The target is the Histone acetyltransferase Rv0428c-like SH3 domain-containing protein from Actinomycetes.

Target sequence: MAADARTGGPYAREAGPGDSGVRVTLRYRLPDGRATDVLGVLESWADGSVVVRRRDDTCVTVDEPTVLAVRRIPPPPVRR

Starting minibinder: MRRRRRRVARELDRIFKRFARNYGINIYISFDLEDGEGYIILYDNNGTPFNYAYIYIDDYDDYYFVSYKDEYLIYLLARELRKRFRRLRFYIEQ

Computed backbone of the complex, before any changes:
Amino acid sequence: MAADARTGGPYAREAGPGDSGVRVTLRYRLPDGRATDVLGVLESWADGSVVVRRRDDTCVTVDEPTVLAVRRIPPPPVRR
Amino acid sequence: MRRRRRRVARELDRIFKRFARNYGINIYISFDLEDGEGYIILYDNNGTPFNYAYIYIDDYDDYYFVSYKDEYLIYLLARELRKRFRRLRFYIEQ
């Protein structure tokens, strides 16, 4: 069993393959070396790729080696 | 729009890091510059999350800070945020 991922550290892995449908924030490294975040629902995590579906229904595909952290997040609040 | 959002993200990061240091907690922030929204996760010293918050910028450039739980540290954090974002709208999610 994987170690408990409930940490405040920079490398948390709170989701993985088999967690399709979980809402996450995914932090990954861009080609220029900077980190960026995508928020959404984990669509798939297979074959060296992680796919996150954003709230506008577009998908972001990320190469797994570039993933820095994945954390589970609650549903967004109703916007006022 | 992206340049303004990037500057805001850096300012938020500085505020959250200073607050976390001052109160002996850890704060993880994840801000999506394309959507102008983000999540904040507040962790205690054991690495256990004790609250979540959501921040977003609406179509009128108003800033919203929404806490998922009604706990005292989030009010202090909102006060720190208001020093830079004076018109920040703060709510507790139901």

All structures and effects here are computed rather than measured, with each outcome drawn from a comparison of predicted interfaces.

What happens with arginine in place of Lys17? This lysine lies in the binder's helix and has no lasting contact with the target. Predicted binding is unchanged. The arginine makes no steady contact either and keeps the positive charge, so the interface probably sees little difference. The starting sequence remains the working design.

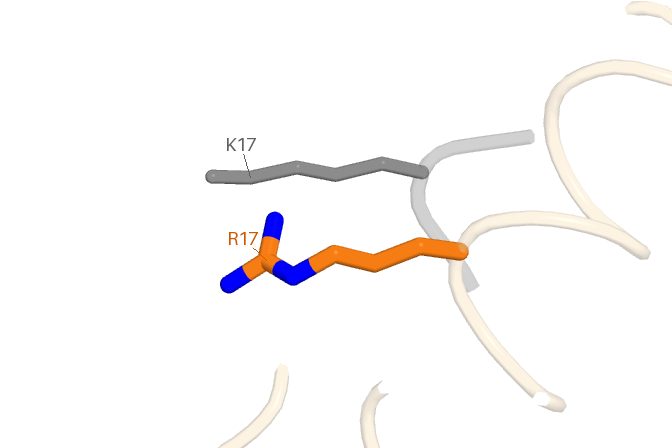
Arginine in place of Lys17, with the old side chain gray and the new one orange; target residues, blue in these close-ups, are too distant to appear. The close-ups each come from a single predicted structure, whose polar contacts are dashed; the discussion ignores those that don't recur across predictions.

How does tyrosine in place of Arg6 fare? Arg6, also in the helix, makes no steady contact with the target. The mutation is predicted to be tolerated but brings no gain, and it is not kept. The tyrosine finds no regular partner, which likely explains why trading a charge for a ring matters so little.

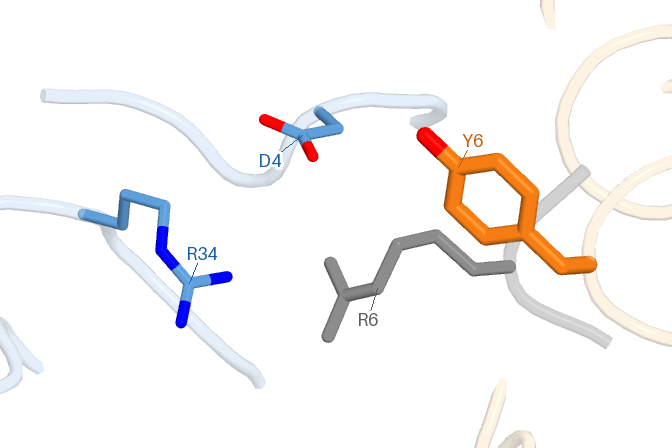
Tyrosine in place of Arg6, with target Asp4 and Arg34.

What comes of arginine in place of Phe31, asparagine in place of both Tyr43 and Tyr91, and phenylalanine in place of Val66? All lie in the binder's strands. Phe31 hydrogen-bonds through its backbone to target Asp37. Tyr43 rests on target Thr7 and Gly8 and bonds to Arg71, while Val66 and Tyr91 meet target Pro77 and Arg80, respectively.

Predicted binding is reduced, so the set is dropped. Arg31 keeps the backbone bond, Phe66 still meets Pro77, and Asn43 bonds to the backbone of Gly8. However, the side-chain contacts with Thr7, Arg71 and Arg80 go, as do bonds from binder Tyr39 and Tyr56 to the target backbone. Lost aromatic surface may contribute, though no single mutation can be blamed.

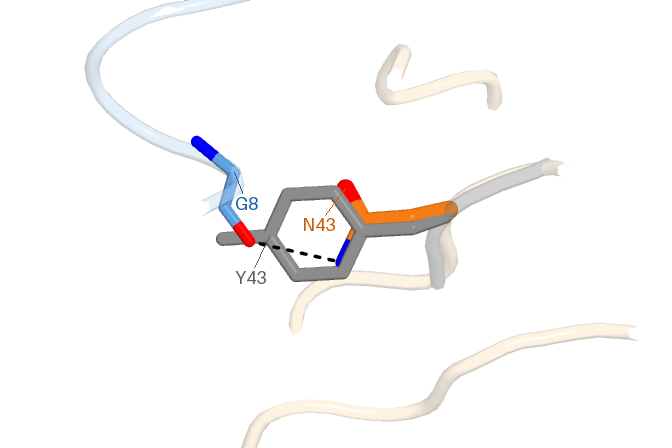
Asparagine in place of Tyr43 beside target Gly8, with the old binder laid onto the new pose.

What does threonine in place of Asp35 do? This loop aspartate forms a salt bridge with target Arg54 but also sits near the negatively charged target Asp56. The mutation is expected to enhance affinity, and it enters the working design.

Thr35 only grazes Arg54. Binder Asp32 gains contact with target Val38 and a hydrogen bond to the backbone of Leu39, and binder Glu93 bonds to the backbone of target Val78, although links to target Pro76 and Arg79 are lost. A neutral residue plausibly relieves the repulsion from Asp56, which may be worth more than the salt bridge.

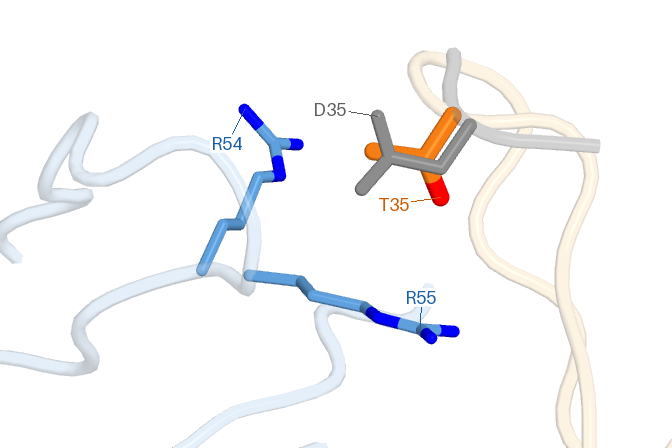
Threonine in place of Asp35, with target Arg54 and Arg55.

What follows from arginine in place of Asn26, methionine in place of Tyr43, aspartate in place of Asn46 and glutamate in place of Tyr56? In the working design, Asn26 in the first strand and Asn46 in a loop have no steady contacts. Tyr43 touches target Thr7, Gly8 and Arg71, and Tyr56 in the third strand just brushes target Arg79.

Predicted binding is improved, and all four mutations are carried forward. Glu56 forms salt bridges with target Arg55 and Arg79, Arg26 and Met43 lie against target Gly8, and Asp46 stays free. Binder Ser30 and Thr35 also gain hydrogen bonds, to target Asp37 and Arg55, respectively. An acid between arginines is an appealing explanation, but this round cannot separate its effect from the others.

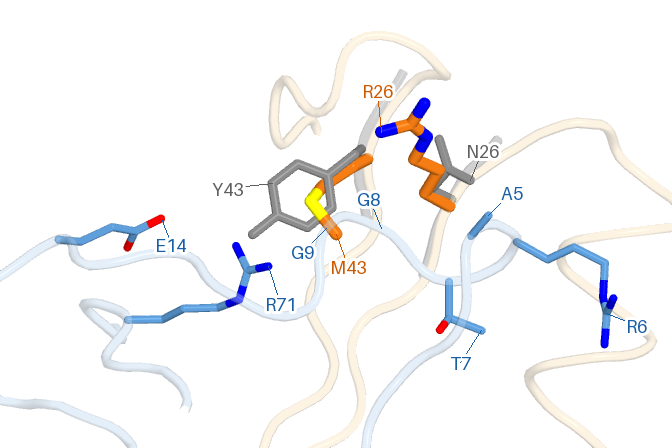
Methionine in place of Tyr43 and arginine in place of Asn26, with target residues including Thr7, Gly8 and Arg71.

How does the binder respond to phenylalanine in place of Tyr28, arginine in place of Glu37, valine in place of Ile41 and leucine in place of Tyr54? These are all strand positions. Tyr28 lies against target Arg27 and Arg71 and pairs its backbone with Thr7, and Ile41 also meets Arg71. Glu37 touches target Leu39 and forms a salt bridge with Arg55, while Tyr54 bonds to Arg55 and covers Pro77.

The variant is far less likely to bind, by the model, and is discarded. It has no reliable placement from which to read new contacts. Putting a positive charge beside Arg55 while removing the tyrosine's bond to it is a likely cause.

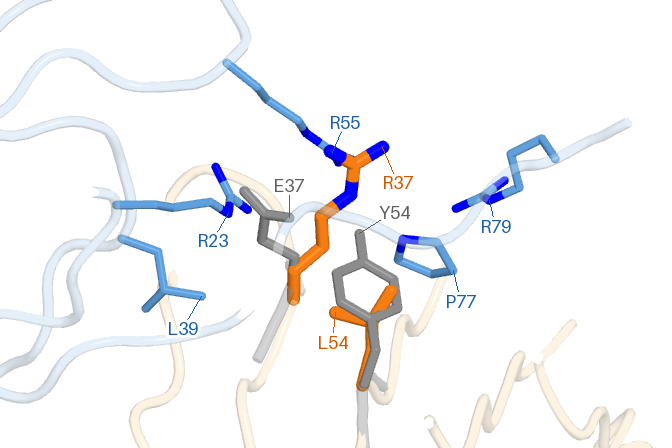
Arginine in place of Glu37 and leucine in place of Tyr54, overlaid on the earlier pose near target Leu39, Arg55 and Pro77.

What about phenylalanine in place of Arg26, aspartate in place of Glu37, arginine in place of Tyr39 and glutamine in place of Glu56? Arg26 touches target Gly8, Glu37 pairs with target Arg55, and Glu56 with Arg55 and Arg79. Tyr39, in the second strand, nestles among target Arg23, Leu39, Ile73 and Pro74, bonding to Arg23 and the Pro74 backbone.

The combination is predicted to be severely damaging and is not adopted. The model cannot place it with confidence. Aspartate keeps the charge but has less reach, glutamine cannot form salt bridges, and arginine brings positive charge near Arg23. Any of these could contribute.

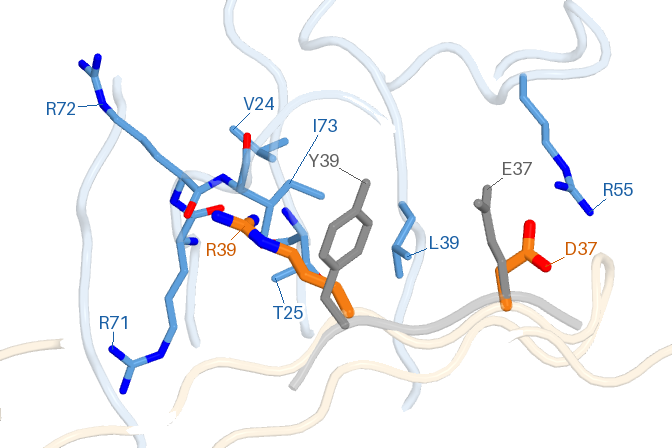
Arginine in place of Tyr39 and aspartate in place of Glu37, overlaid on the earlier pose near target Leu39, Arg55 and Ile73.

What is the effect of tryptophan in place of Ala20, glutamine in place of Ile27, tyrosine in place of Val66 and lysine in place of Glu93? Ala20, in the helix, has no steady contact, and Ile27 in the first strand bonds through its backbone to target Thr7. Val66 and the loop residue Glu93 meet target Pro77, with Glu93 also bonding to the Val78 backbone.

The set is expected to reduce affinity and is left behind. Tyr66 still reaches Pro77, but Trp20, Gln27 and Lys93 hold nothing steadily. New contacts from binder Tyr28 and Tyr54 to target Ala69 and Pro76 apparently do not compensate. The lost bonds may matter, or the mutations may disturb the binder's own fold.

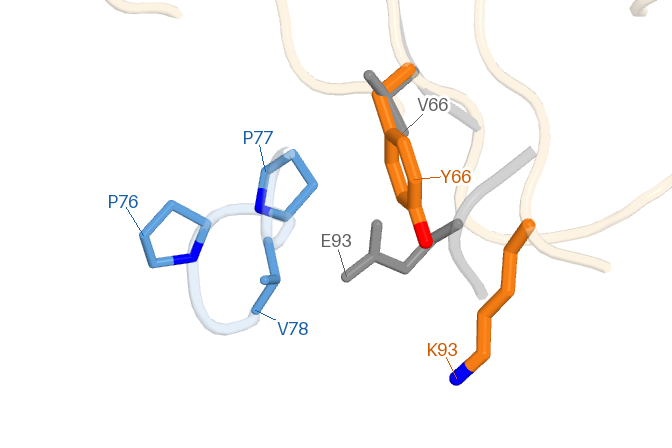
Lysine in place of Glu93 and tyrosine in place of Val66, with target Pro76, Pro77 and Val78.

Does phenylalanine in place of Tyr64 make a difference? This fourth-strand tyrosine rests against target Arg79. Predicted binding is about the same, so tyrosine stays. Phe64 touches Arg79 and Arg80, while binder Ser30 loses its bond to target Asp37. The hydroxyl seems dispensable here.

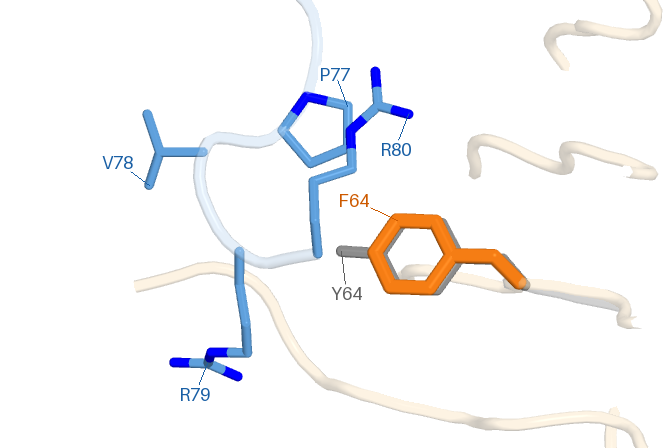
Phenylalanine in place of Tyr64, with target Pro77 through Arg80.

And tyrosine in place of Phe65? This neighbour in the same strand has no steady contact with the target. The model finds the variant about as likely to bind, and the working design stands. Tyr65 also stays out of the interface, presumably leaving its hydroxyl nothing on the target to bond with.

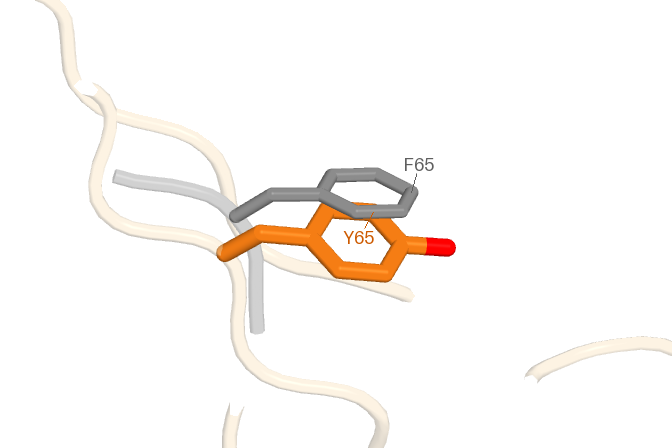
Tyrosine in place of Phe65, with no target residue near enough to draw.

What does arginine in place of Glu37 do alone? The glutamate lies against target Leu39 and forms a salt bridge with Arg55. Predicted binding is sharply reduced, and the glutamate is retained. No dependable pose emerges, probably because attraction to Arg55 has become repulsion. This mutation by itself could account for the outcome of the earlier round that included it.

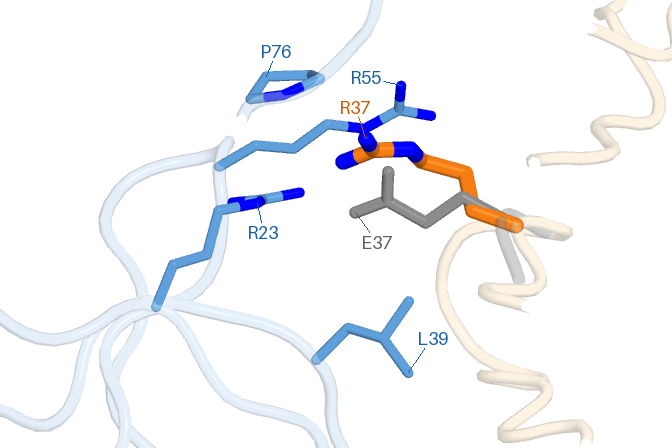
Arginine in place of Glu37, overlaid on the earlier pose near target Arg23, Leu39, Arg55 and Pro76.

What results from methionine in place of both Arg21 and Ile29, glutamate in place of Tyr64 and lysine in place of Glu93? Arg21 in the helix has no steady contact. Ile29 in the first strand touches target Thr7 and bonds through its backbone to Arg27. Tyr64 meets target Arg79, and Glu93 meets Pro77 and Val78.

The set is predicted to be tolerated, without earning a place in the working design. Met29 keeps the backbone bond, Met21 and Glu64 are free, and Lys93 skims target Pro75 to Pro77. Contacts from binder Ser30, Asp32 and Thr35 also lapse. The replaced side chains thus appear secondary, and Lys93 alone probably does not explain the earlier loss with tryptophan at position 20.

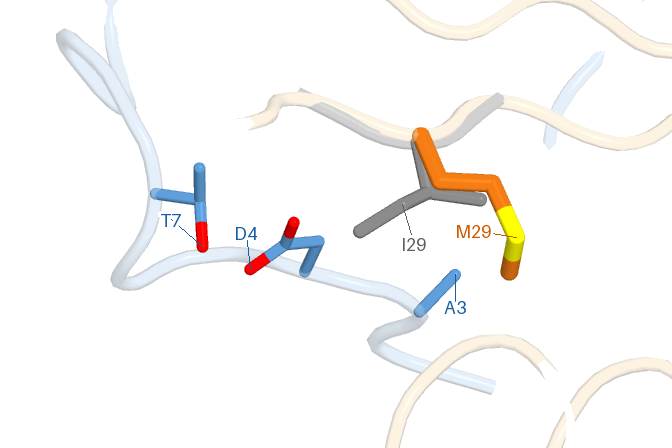
Methionine in place of Ile29, with target Ala3, Asp4 and Thr7.

How do glutamine in place of both Arg21 and Tyr28 and asparagine in place of both Glu37 and Glu93 work out? Arg21 has no steady partner, while Tyr28 meets target Thr7, Arg27 and Arg71. Glu37 pairs with target Arg55, and Glu93 touches Pro77 and Val78.

These mutations are expected to reduce affinity greatly, and none is kept. The binder's position becomes uncertain. Since positions 21 and 93 have accepted other changes, the likelier causes are the missing ring at 28 and the missing charge at 37.

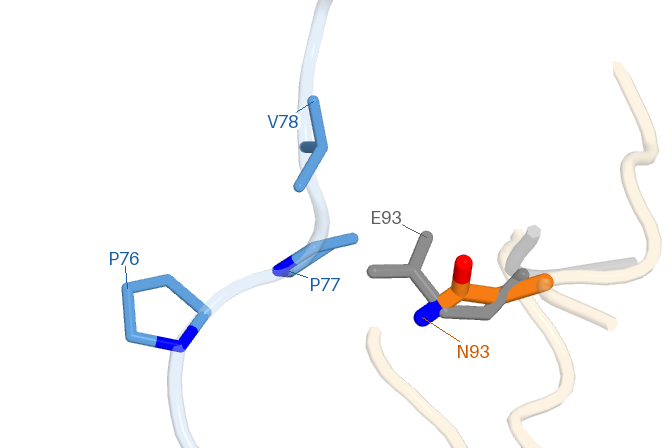
Asparagine in place of Glu93, overlaid on the earlier pose near target Pro76, Pro77 and Val78.

What happens with histidine in place of Arg6, lysine in place of both Glu37 and Ile41, and aspartate in place of Tyr68? Arg6 now sits near the like-charged target Arg34. Glu37 pairs with target Arg55, and Ile41 rests on Arg71. The loop residue Tyr68 covers target Pro74 and bonds to the Pro75 backbone.

By the model, binding is much less likely, so the working design is unaltered. No convincing complex is predicted. The lysines would face arginines, and aspartate offers little surface to a proline, so several problems may add up.

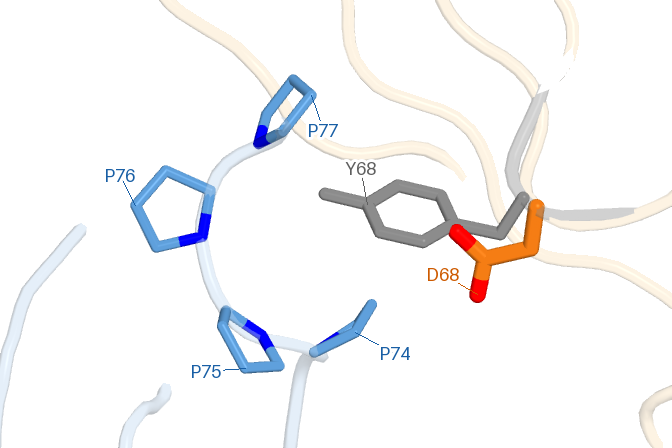
Aspartate in place of Tyr68, overlaid on the earlier pose near target Pro74 through Pro77.

What does alanine in place of Ser30 change? This first-strand serine hydrogen-bonds to target Thr25 and Asp37. Predicted binding is essentially unchanged, and serine stays. Ala30 fits against the same residues without those bonds, though binder Thr35 loses its bond to target Arg55 and binder Tyr39 lies less closely against Arg23. A small side chain appears sufficient, with or without a hydroxyl.

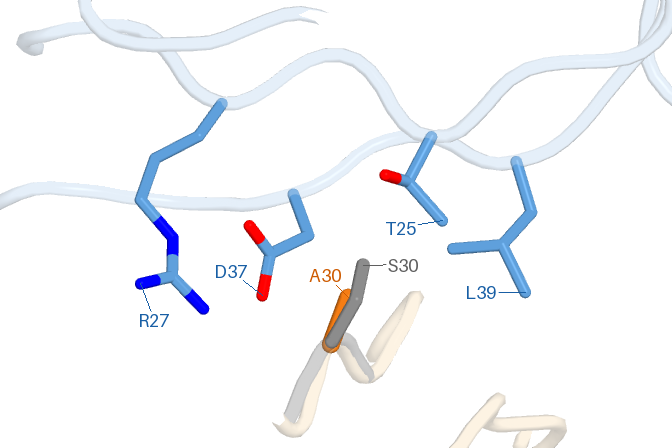
Alanine in place of Ser30, with target Thr25, Arg27, Asp37 and Leu39.

Does alanine in place of Ser67 matter? This fourth-strand serine has no lasting target contact. The mutation is expected to leave affinity much as it is and is not taken up. Ala67 likewise stays clear of the target, and binder Ser30 loses its bond to target Asp37, again suggesting that this bond counts for little.

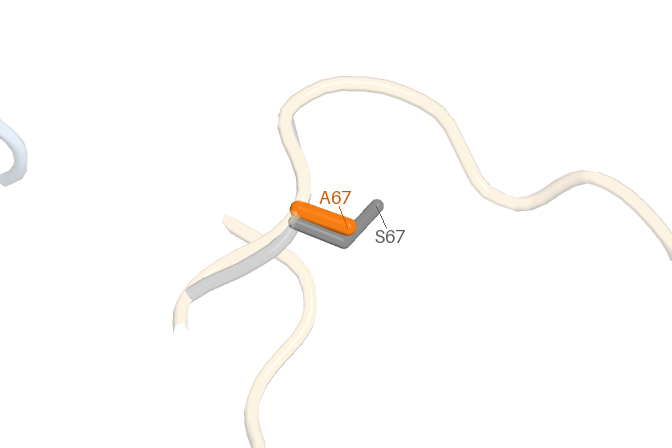
Alanine in place of Ser67, with no target residue close enough to show.

What comes of tyrosine in place of Arg26, methionine in place of both Ile27 and Glu37, and leucine in place of Met43? Arg26 and Met43 lie against target Gly8, Ile27 bonds to Thr7, and Glu37 pairs with Arg55.

The combination is predicted to be damaging and is set aside. Tyr26 and Met27 only skim the target loop from Arg6 to Gly9, and Leu43 just reaches target Arg71. Met37 still touches Arg55 but cannot form a salt bridge, and binder Ser30, Thr35 and Tyr39 lose hydrogen bonds. The loosened loop and the lost charge pairing may both contribute.

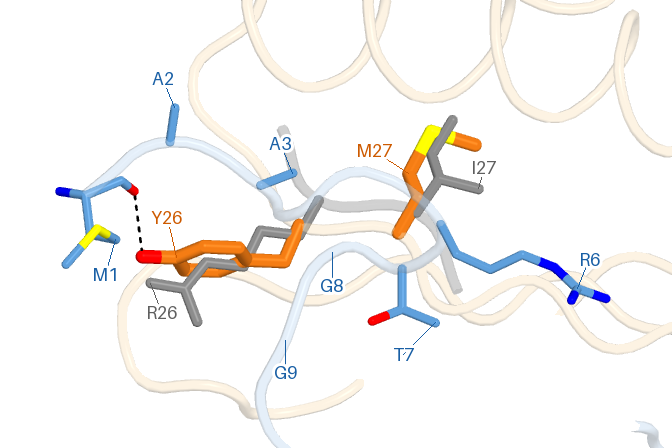
Tyrosine in place of Arg26 and methionine in place of Ile27, with target residues including Arg6 through Gly9.

What about glutamate in place of Arg10, phenylalanine in place of both Glu34 and Tyr54, and leucine in place of Gly38? Arg10 in the helix has no steady contact, Glu34 in a loop lies against target Arg54, and Gly38 in the second strand grazes target Leu39. Tyr54 bonds to target Arg55 and covers Pro77.

Predicted binding is reduced, and the mutations are not retained. Phe34 and Phe54 still meet Arg54 and Pro77, while Glu10 and Leu38 have no steady contact. Binder Phe54 and Thr35 lack the bonds to Arg55, and binder Glu37 leaves Leu39. A weaker hold on Arg55 may be responsible, or leucine may crowd the space that glycine left open.

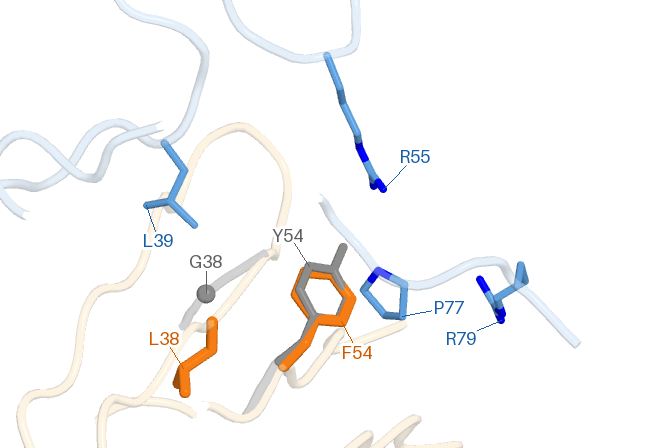
Phenylalanine in place of Tyr54 and leucine in place of Gly38, with target Leu39, Arg55, Pro77 and Arg79.

Which design comes out best overall? It is the working design carrying Arg26, Thr35, Met43, Asp46 and Glu56. Its predicted binding is greatly improved over the start, and its interface is modelled with confidence.

Final sequence: MRRRRRRVARELDRIFKRFARNYGIRIYISFDLETGEGYIILMDNDGTPFNYAYIEIDDYDDYYFVSYKDEYLIYLLARELRKRFRRLRFYIEQ

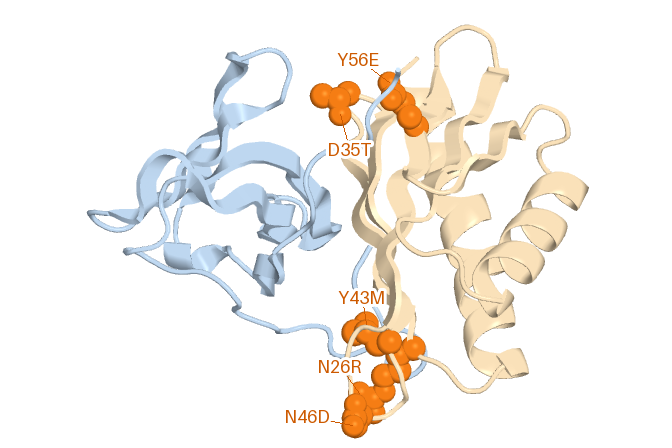
The final complex, with the target pale blue, the binder pale orange and the side chains that differ from the start as orange spheres.

What does this target want from a binder? The predictions favor acids that reach its arginines: binder Glu37 at target Arg55, Glu56 at Arg55 and Arg79, and Asp32 at Arg54. The evidence is firmest at position 37, where every variant lacking glutamate is predicted to bind less well, although only arginine is tested alone. At position 35, near target Asp56, neutral threonine is favored over aspartate.

The modelled interface also rests on backbone hydrogen bonds from binder residues 27 to 31 to target Thr7, Arg27 and Asp37, with a small side chain at 30. Binder Tyr28 and Ile41 lie against target Arg71, and Arg26 and Met43 against Gly8. Binder Tyr39, Tyr52, Tyr54, Val66 and Tyr68 line the target's proline-rich tail, where rings and nonpolar surface suit the prolines, though these positions are changed only in groups or not at all.

Positions 6, 17, 64, 65 and 67 appear forgiving. Above all, the predictions argue against positive charge facing Arg55, and less certainly against removing the tyrosines that cover the target's arginines and prolines.